Researcher: The design is a nanobody against ferrous iron transport protein A from Eubacteriales.

The target sequence is: MQSLWEMKVGESGTVKWMMGNSVVMEFLRRHEIKEGNLIRVFQKGKSGVIAGIGNRRFAIAGEVAERIKI

The starting nanobody is: QVQLVESGGALVQPGGSLRLSCAASGFTLSGYFTRWYRQAPGKEREWVAAIAGSPSDATYEDSVKGRFTISRDDARNTVYLQMNSLKPEDTAVYYCAALDFNNPRVVPSSELKTHWGQGTQVTVSS

Predicted structure:
């Protein structure tokens, strides 16, 4: 099973499921990072990624990205 | 003191090559998202290249793809832009940027604090 953290730059994937802290999960869902939506990775760093849904972009810590399954 | 300093900009003939450097001080580049931008006279600043953790994860604006290569040397705390097959359209002030991701969770990328260099002038002309 692949997570957002393991995606390559330029790849897109459909979010299969997510888990983690409820405040973080609510933030993600409010911004359309949720099950069924297509997410793309634009940049990876050592501790996180920049990923996006549509025209919106987010910096997502690696530990959160690991919990977003593709 | 957090600082980014670009260097290597010069006047070069069309078809020539240049290597730009962006040295960071006061912070460690490996913890940041690093990008190159450029701004031609009378135009808005545009994104050129971004680097991930390895060269295979680097991304480029379409007009420079295949000609420019971004890289990072963590030991020297420096990011580079190798520019080959230069064209007059590449004339611009080139800026490096480091986006500070010091958040344990998630934020909109527009809220990241960005450190900018002063820029280095690249001129491609006969």
């Amino acid at each position: 099973m692949q997570s957002l953290w393991e995606m390559k730059v330029g790849e897109s994937g459909t979010v299969k499921w997510m888990m983690g802290n409820s405040v973080v999960m609510e933030f993600l869902r409010r911004h359309e990072i949720k099950e069924g939506n297509l997410i793309r990775v634009f940049q990876k760093g050592k501790s996180g990624v920049i990923a996006g849904i549509g025209n919106r972009r987010f910096a997502i810590a690696g530990e959160v990205a690991e919990r977003i399954k593709i | 003191q957090v600082q980014l300093v670009e260097s290597g900009g010069a006047l070069v003939q069309p078809g020539g090559s240049l290597r730009l450097s962006c040295a960071a001080s006061g912070f460690t580049l490996s913890g940041y998202f690093t990008r190159w931008y450029r701004q031609a006279p009378g135009k808005e600043r545009e994104w050129v290249a971004a680097i991930a953790g390895s060269p295979s994860d680097a991304t480029y604006e379409d007009s420079v793809k295949g000609r420019f290569t971004i890289s990072r040397d963590d030991a020297r705390n420096t990011v580079y832009l190798q520019m080959n097959s230069l064209k007059p359209e590449d004339t611009a002030v080139y800026y490096c940027a480091a986006l500070d991701f010091n958040n344990p969770r998630v934020v909109p990328s527009s809220e990241l604090k960005t450190h900018w260099g002063q820029g280095t002038q690249v001129t491609v002309s006969s």

How does it sit on the target?

Modeller: It has no reliable placement, so its contacts are unknown. Every structure and outcome here reflects how a prediction model sees the interface, and none is a laboratory measurement. Numbering runs sequentially along each chain, without an antibody scheme.

Researcher: Let's compare each variant with the best so far, the parent sequence. What about P104E with V106L, in the nanobody's CDR3 loop?

Modeller: Together they are predicted to destabilize the complex, and the placement stays uncertain. One trades a rigid proline for an acid and the other enlarges a hydrophobic side chain, but their effects can't be separated.

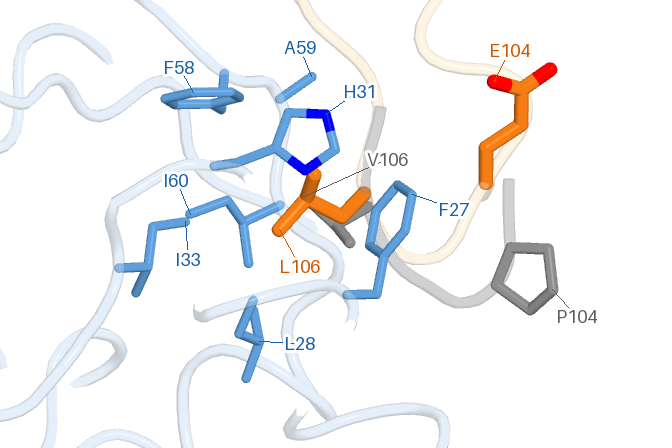
P104E and V106L near target F27, L28 and F58, with old side chains gray, new ones orange and target residues blue. Throughout, dashed lines are the polar contacts of just the one model drawn; the text goes by what most predictions agree on, which may be fewer bonds.

Researcher: And D100R, reversing a charge in CDR3?

Modeller: That swap is predicted to destabilize the complex. Neither version settles into a trustworthy pose, so no contact explains it.

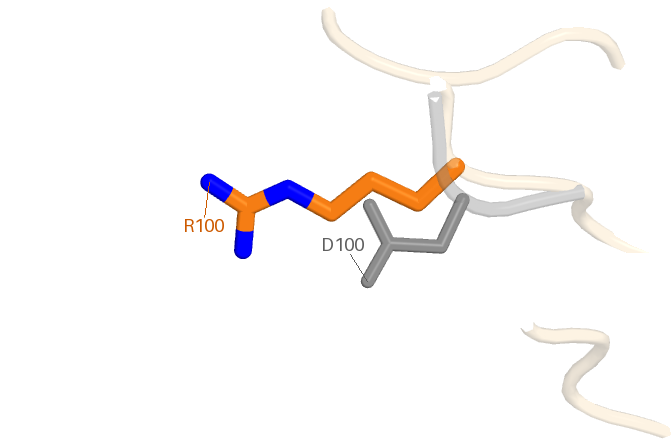
D100R, with no target residue close enough to draw.

Researcher: What does a larger aromatic next door do, F101W?

Modeller: Tryptophan is also predicted to destabilize the complex. Its bulk may be awkward, though without a dependable pose that is a guess.

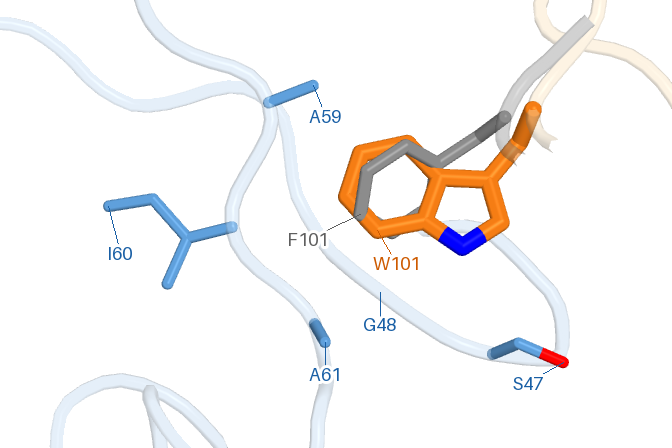
F101W with target S47, G48, A59, I60 and A61.

Researcher: Suppose V106G removes that valine's side chain.

Modeller: The prediction is a destabilized complex, still without a clear placement. Glycine offers less hydrophobic surface and more flexibility, and either could matter.

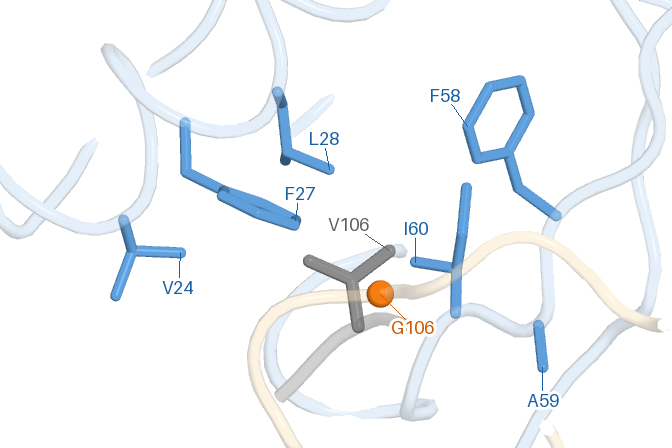
V106G with target V24, F27, L28 and F58.

Researcher: How about A50V in CDR2 with N103L in CDR3?

Modeller: The pair is predicted to destabilize the complex. Both add hydrophobic bulk, but the pose is unresolved and neither can be blamed alone. The start remains the parent sequence.

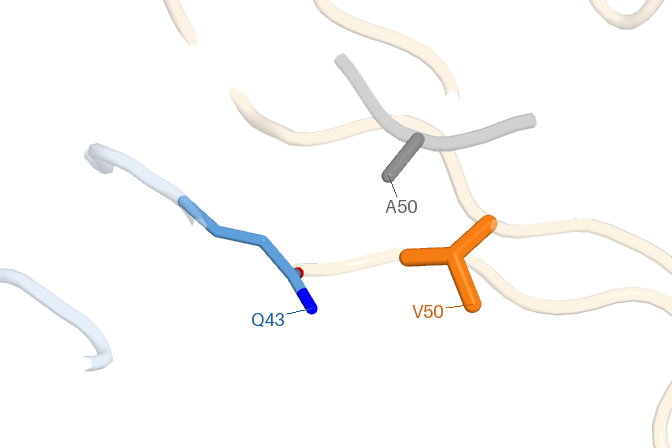
A50V beside target Q43.

Researcher: What happens with G31D in CDR1 and G53S in CDR2?

Modeller: Neither glycine has known contacts. Replacing both is predicted to stabilize the complex, and this becomes the parent sequence. The nanobody now has a defined pose: its D31 forms a salt bridge with target K46, and its S53 grazes target K44 and G45. Charge pairing and less flexible loops could both help, though neither swap is tested alone.

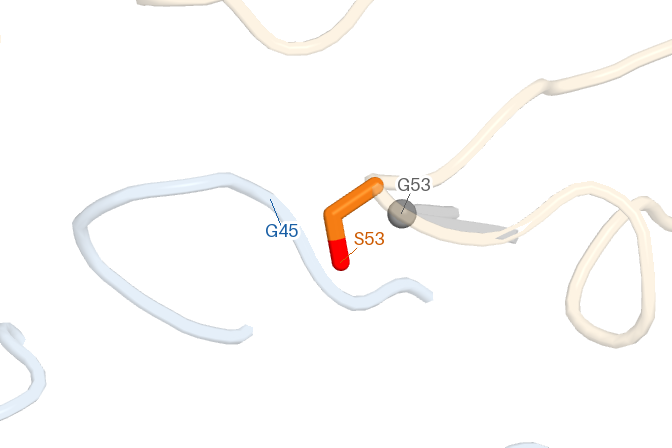
G53S beside target G45.

Researcher: What does R105 touch in CDR3, and what follows from R105G?

Modeller: The arginine rests against target V24, and its backbone hydrogen bonds to that of target A61. Glycine is predicted to stabilize the complex and is carried forward. The V24 contact goes while the backbone bond stays. That bond is probably what counts here, and glycine may let the loop make it more comfortably.

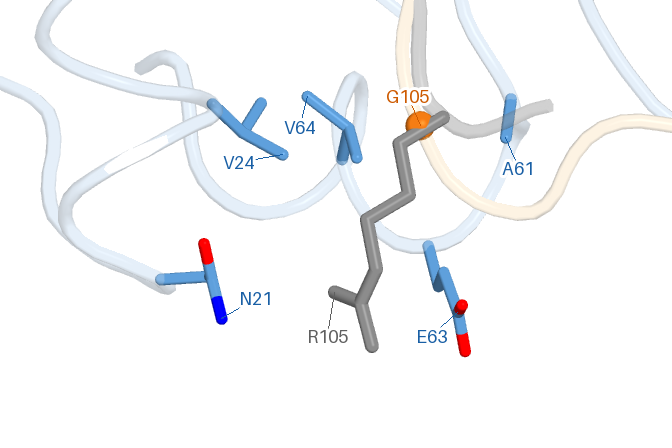
R105G with target V24, A61, E63 and V64.

Researcher: And A52G, in CDR2?

Modeller: Alanine only brushes target K44. The swap is predicted to stabilize the complex greatly, and it joins the parent sequence. Glycine still just brushes K44, but binder S53 gains a backbone-to-backbone hydrogen bond with that lysine and settles against target G45. Binder S109 also picks up target I50. Losing the methyl group seemingly lets the neighboring backbone fit the end of the target's strand.

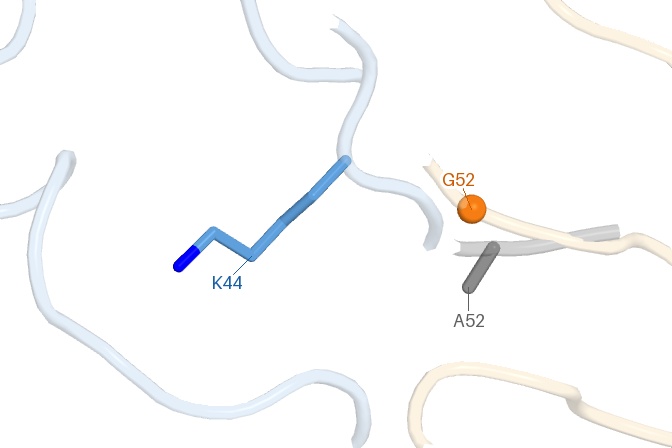
A52G beside target K44.

Researcher: Back in CDR3, how does N103F fare?

Modeller: Asparagine makes a glancing contact with target A61. Phenylalanine is predicted to destabilize the complex severely. Its ring lies against target A59, and binder F101 gains contacts with target S47 and G48. Those additions don't explain the loss, although the loop may rearrange unfavorably. The earlier variant containing leucine here fits a dislike of hydrophobic residues, but carries a second swap.

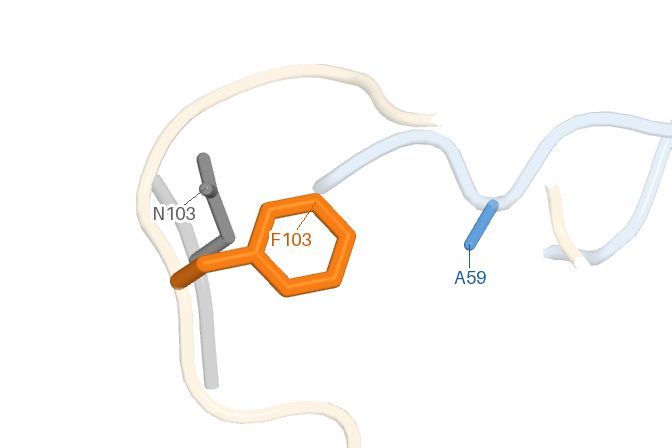
N103F beside target A59.

Researcher: What about S109Y, further along that loop?

Modeller: Serine sits against target I50, R57 and F58, hydrogen bonding to the R57 backbone through both its own backbone and its hydroxyl. Tyrosine is predicted to destabilize the complex. It keeps the backbone pairing and the I50 and R57 contacts, but loses F58 and the side-chain bond. The rigid ring may fit poorly while offering nothing in return.

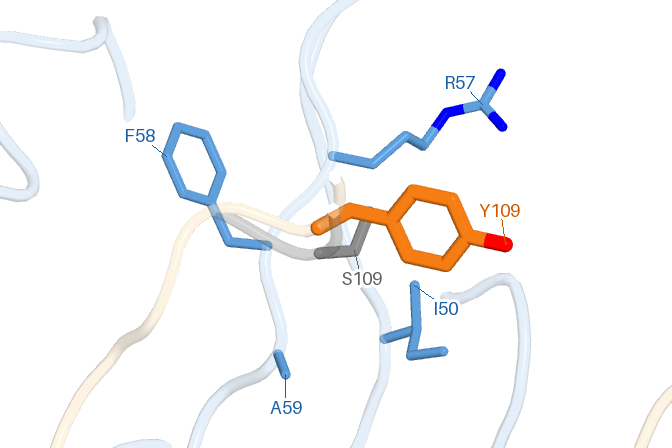
S109Y with target I50, R57, F58 and A59.

Researcher: Where does V106 sit now, and what does V106N do?

Modeller: It nestles among target F27 and L28, on a helix, and F58 and I60, on a strand. Asparagine is predicted to destabilize the complex sharply, and the defined pose disappears. A polar amide likely suits this oily patch badly. The glycine variant also points to a need for hydrophobic contact, while the leucine result is confounded by P104E.

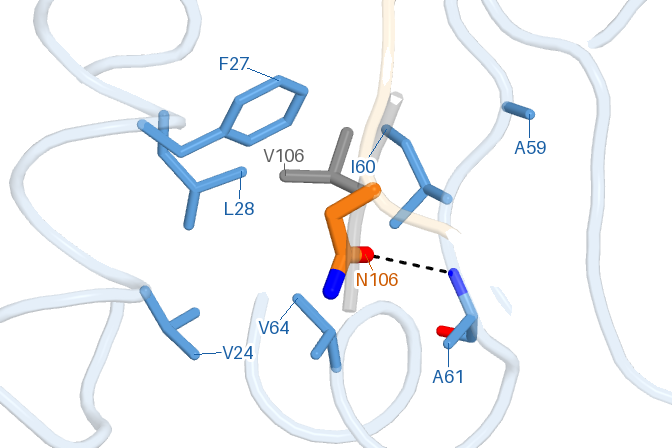
V106N with target V24, F27, L28 and I60.

Researcher: And F33Q, in CDR1?

Modeller: The phenylalanine covers target Q43, K44, G45, G48, V49 and I50, spanning two strands and their connecting loop. With glutamine, the complex is predicted to be strongly destabilized. No reliable placement remains, which suggests that the broad ring is an anchor that a flexible polar chain can't replace.

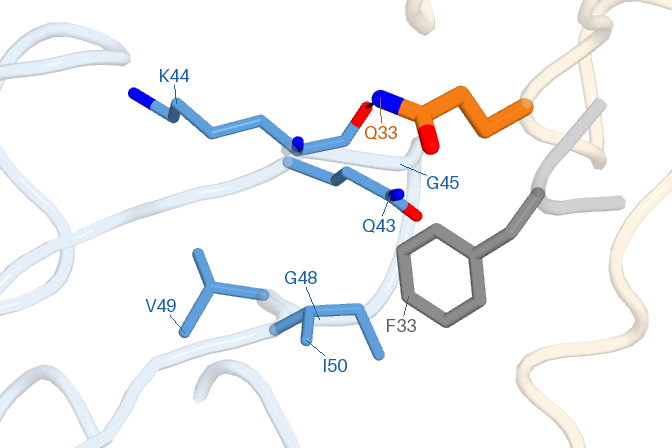
F33Q with target Q43, K44, G45, G48, V49 and I50.

Researcher: What about its neighbor, T34F?

Modeller: Threonine hydrogen bonds to target Q43 through its backbone. The swap is predicted to destabilize the complex. That bond survives, but binder D31 trades its salt bridge with target K46 for packing there and hydrogen bonds to the backbone of K46 and S47. Binder S109 also loses target I50. The larger side chain may act indirectly, by shifting the loops.

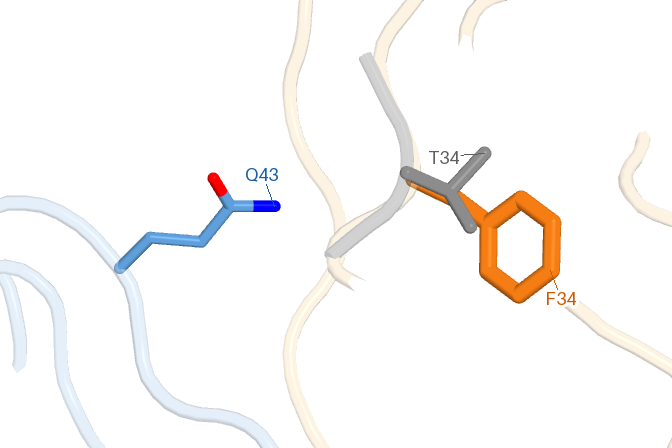
T34F beside target Q43.

Researcher: How does an acid do at position 109, S109E?

Modeller: The parent's serine touches target I50, R57 and F58 and bonds to the R57 backbone. Glutamate is predicted to stabilize the complex and is kept. It retains only the backbone pairing and packing with R57, while binder R35 now lies close to that like-charged arginine. The contacts alone don't explain the gain. A negative charge might offset the nearby positive ones, as tyrosine couldn't, but no salt bridge is modelled there.

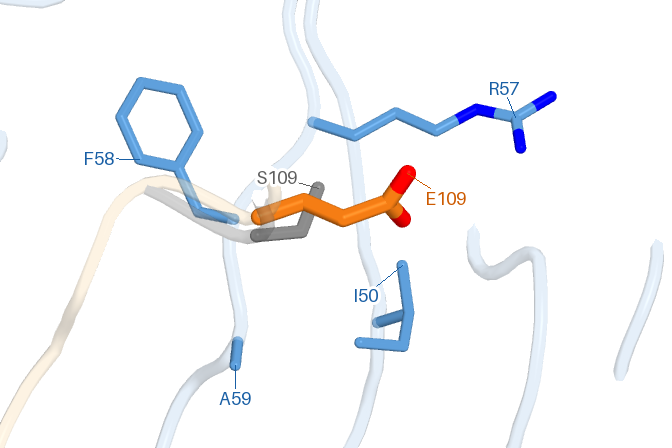
S109E with target I50, R57, F58 and A59.

Researcher: And L112Y, also in CDR3?

Modeller: Leucine leans on target A59. Tyrosine is predicted to destabilize the complex heavily. It touches target F58 and A59 and hydrogen bonds to the A59 backbone, and binder R35 is no longer close to target R57. Those changes look favorable, so the cause is unclear. Perhaps the ring is too large to fit without strain.

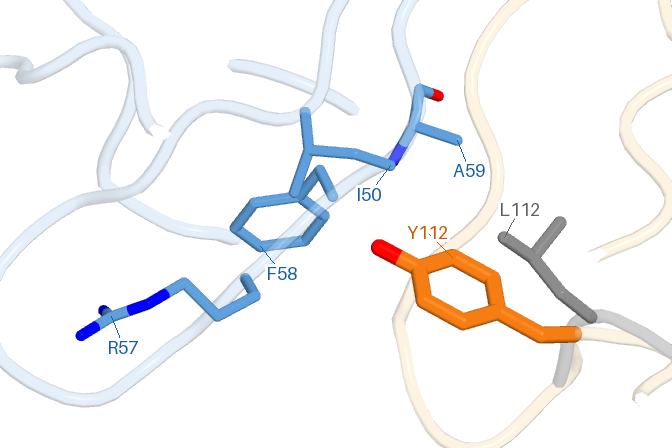
L112Y with target I50, R57, F58 and A59.

Researcher: What does F101M change?

Modeller: Phenylalanine lies along target A59, I60 and A61. Methionine is predicted to leave the complex about as stable as before, so the parent sequence stays. It only skims target S47 and G48. Since tryptophan doesn't help either, extensive aromatic contact here seems to contribute little.

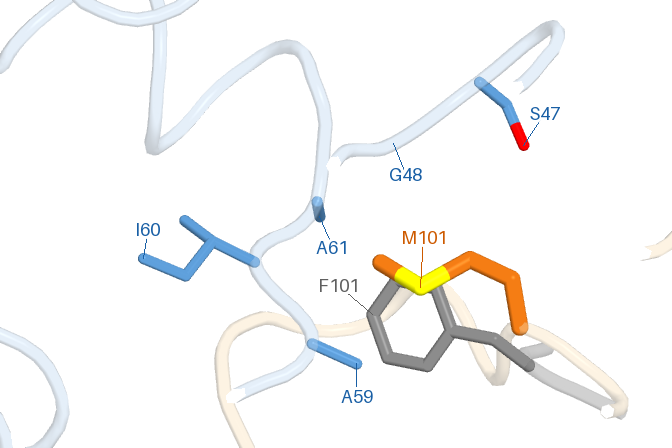
F101M with target S47, G48, A59, I60 and A61.

Researcher: What about P108T together with L112D?

Modeller: In CDR3, the proline meets target F27 and F58, and the leucine meets target A59. This variant is predicted to destabilize the complex greatly, and its pose becomes uncertain. Both swaps put polar groups at hydrophobic contacts, and losing proline may loosen the loop, but their shares are unknown.

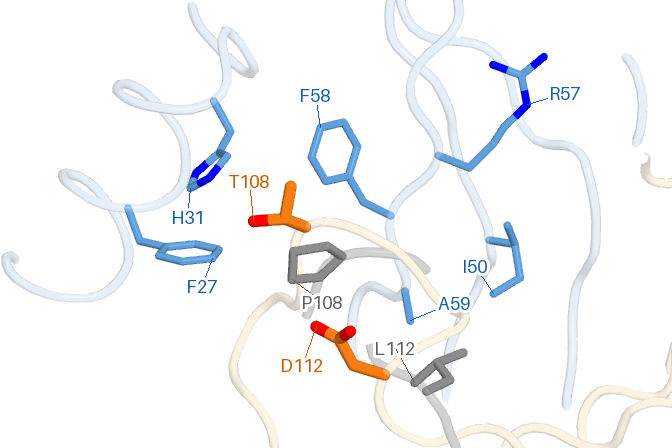
P108T and L112D with target F27, R57, F58 and A59.

Researcher: And F33N?

Modeller: In the current parent sequence, the ring covers target Q43, G45, G48, V49 and I50. Asparagine is predicted to destabilize the complex severely. It contacts only Q43, with a hydrogen bond, while the backbones of binder T34 and I51 lose their bonds to that residue. Binder F101 leaves target I60 and reaches G45, G48 and V49. As with glutamine, an amide apparently can't stand in for the ring.

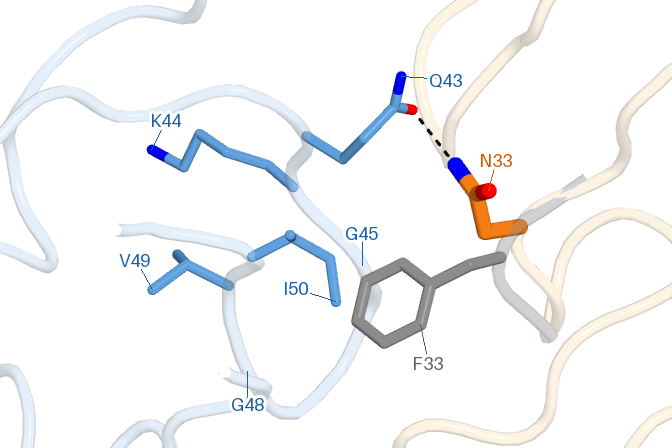
F33N with target Q43, K44, G45, G48, V49 and I50.

Researcher: Which design comes out best overall?

Modeller: The one carrying G31D, A52G, G53S, R105G and S109E. It has a confidently modelled interface and is predicted to form a far more stable complex than the start.

Its sequence is: QVQLVESGGALVQPGGSLRLSCAASGFTLSDYFTRWYRQAPGKEREWVAAIGSSPSDATYEDSVKGRFTISRDDARNTVYLQMNSLKPEDTAVYYCAALDFNNPGVVPESELKTHWGQGTQVTVSS

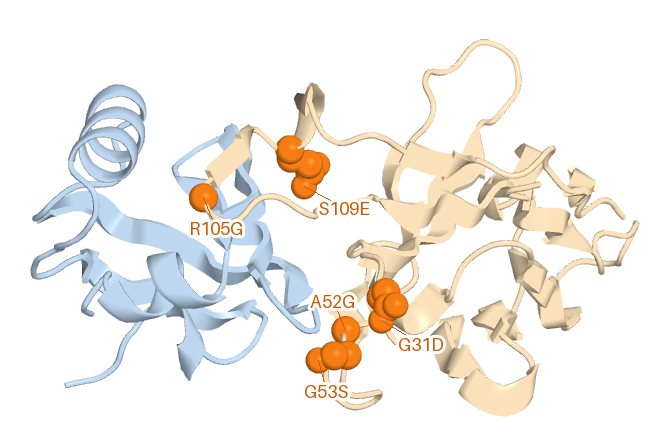
The whole final complex, with the target pale blue, the binder pale orange and side chains that differ from the start as orange spheres.

Researcher: So what does this target want from a binder?

Modeller: The predictions favor covering two neighboring surfaces. On the target's stretch from Q43 to I50, they favor an aromatic ring at binder position 33, with the backbones of binder T34 and I51 bonding to target Q43. Glycine at 52 appears to let binder S53 pair with the backbone of target K44. An acid at 31 complements target K46, although its benefit is seen only together with S53.

On the other surface, the CDR3 backbone at 105, 107 and 109 pairs with target A61, A59 and R57, respectively, with glycine preferred at 105 and glutamate at 109. Modest hydrophobic side chains fill in around it: binder V106 and P108 against target F27 and F58, and binder L112 against target A59. Position 101 accepts phenylalanine or methionine.

The predictions disfavor polar amides at 33 and 106, glycine at 106, arginine at 100, tryptophan at 101, and new aromatic rings at 34, 103, 109 or 112, even where a ring adds contacts.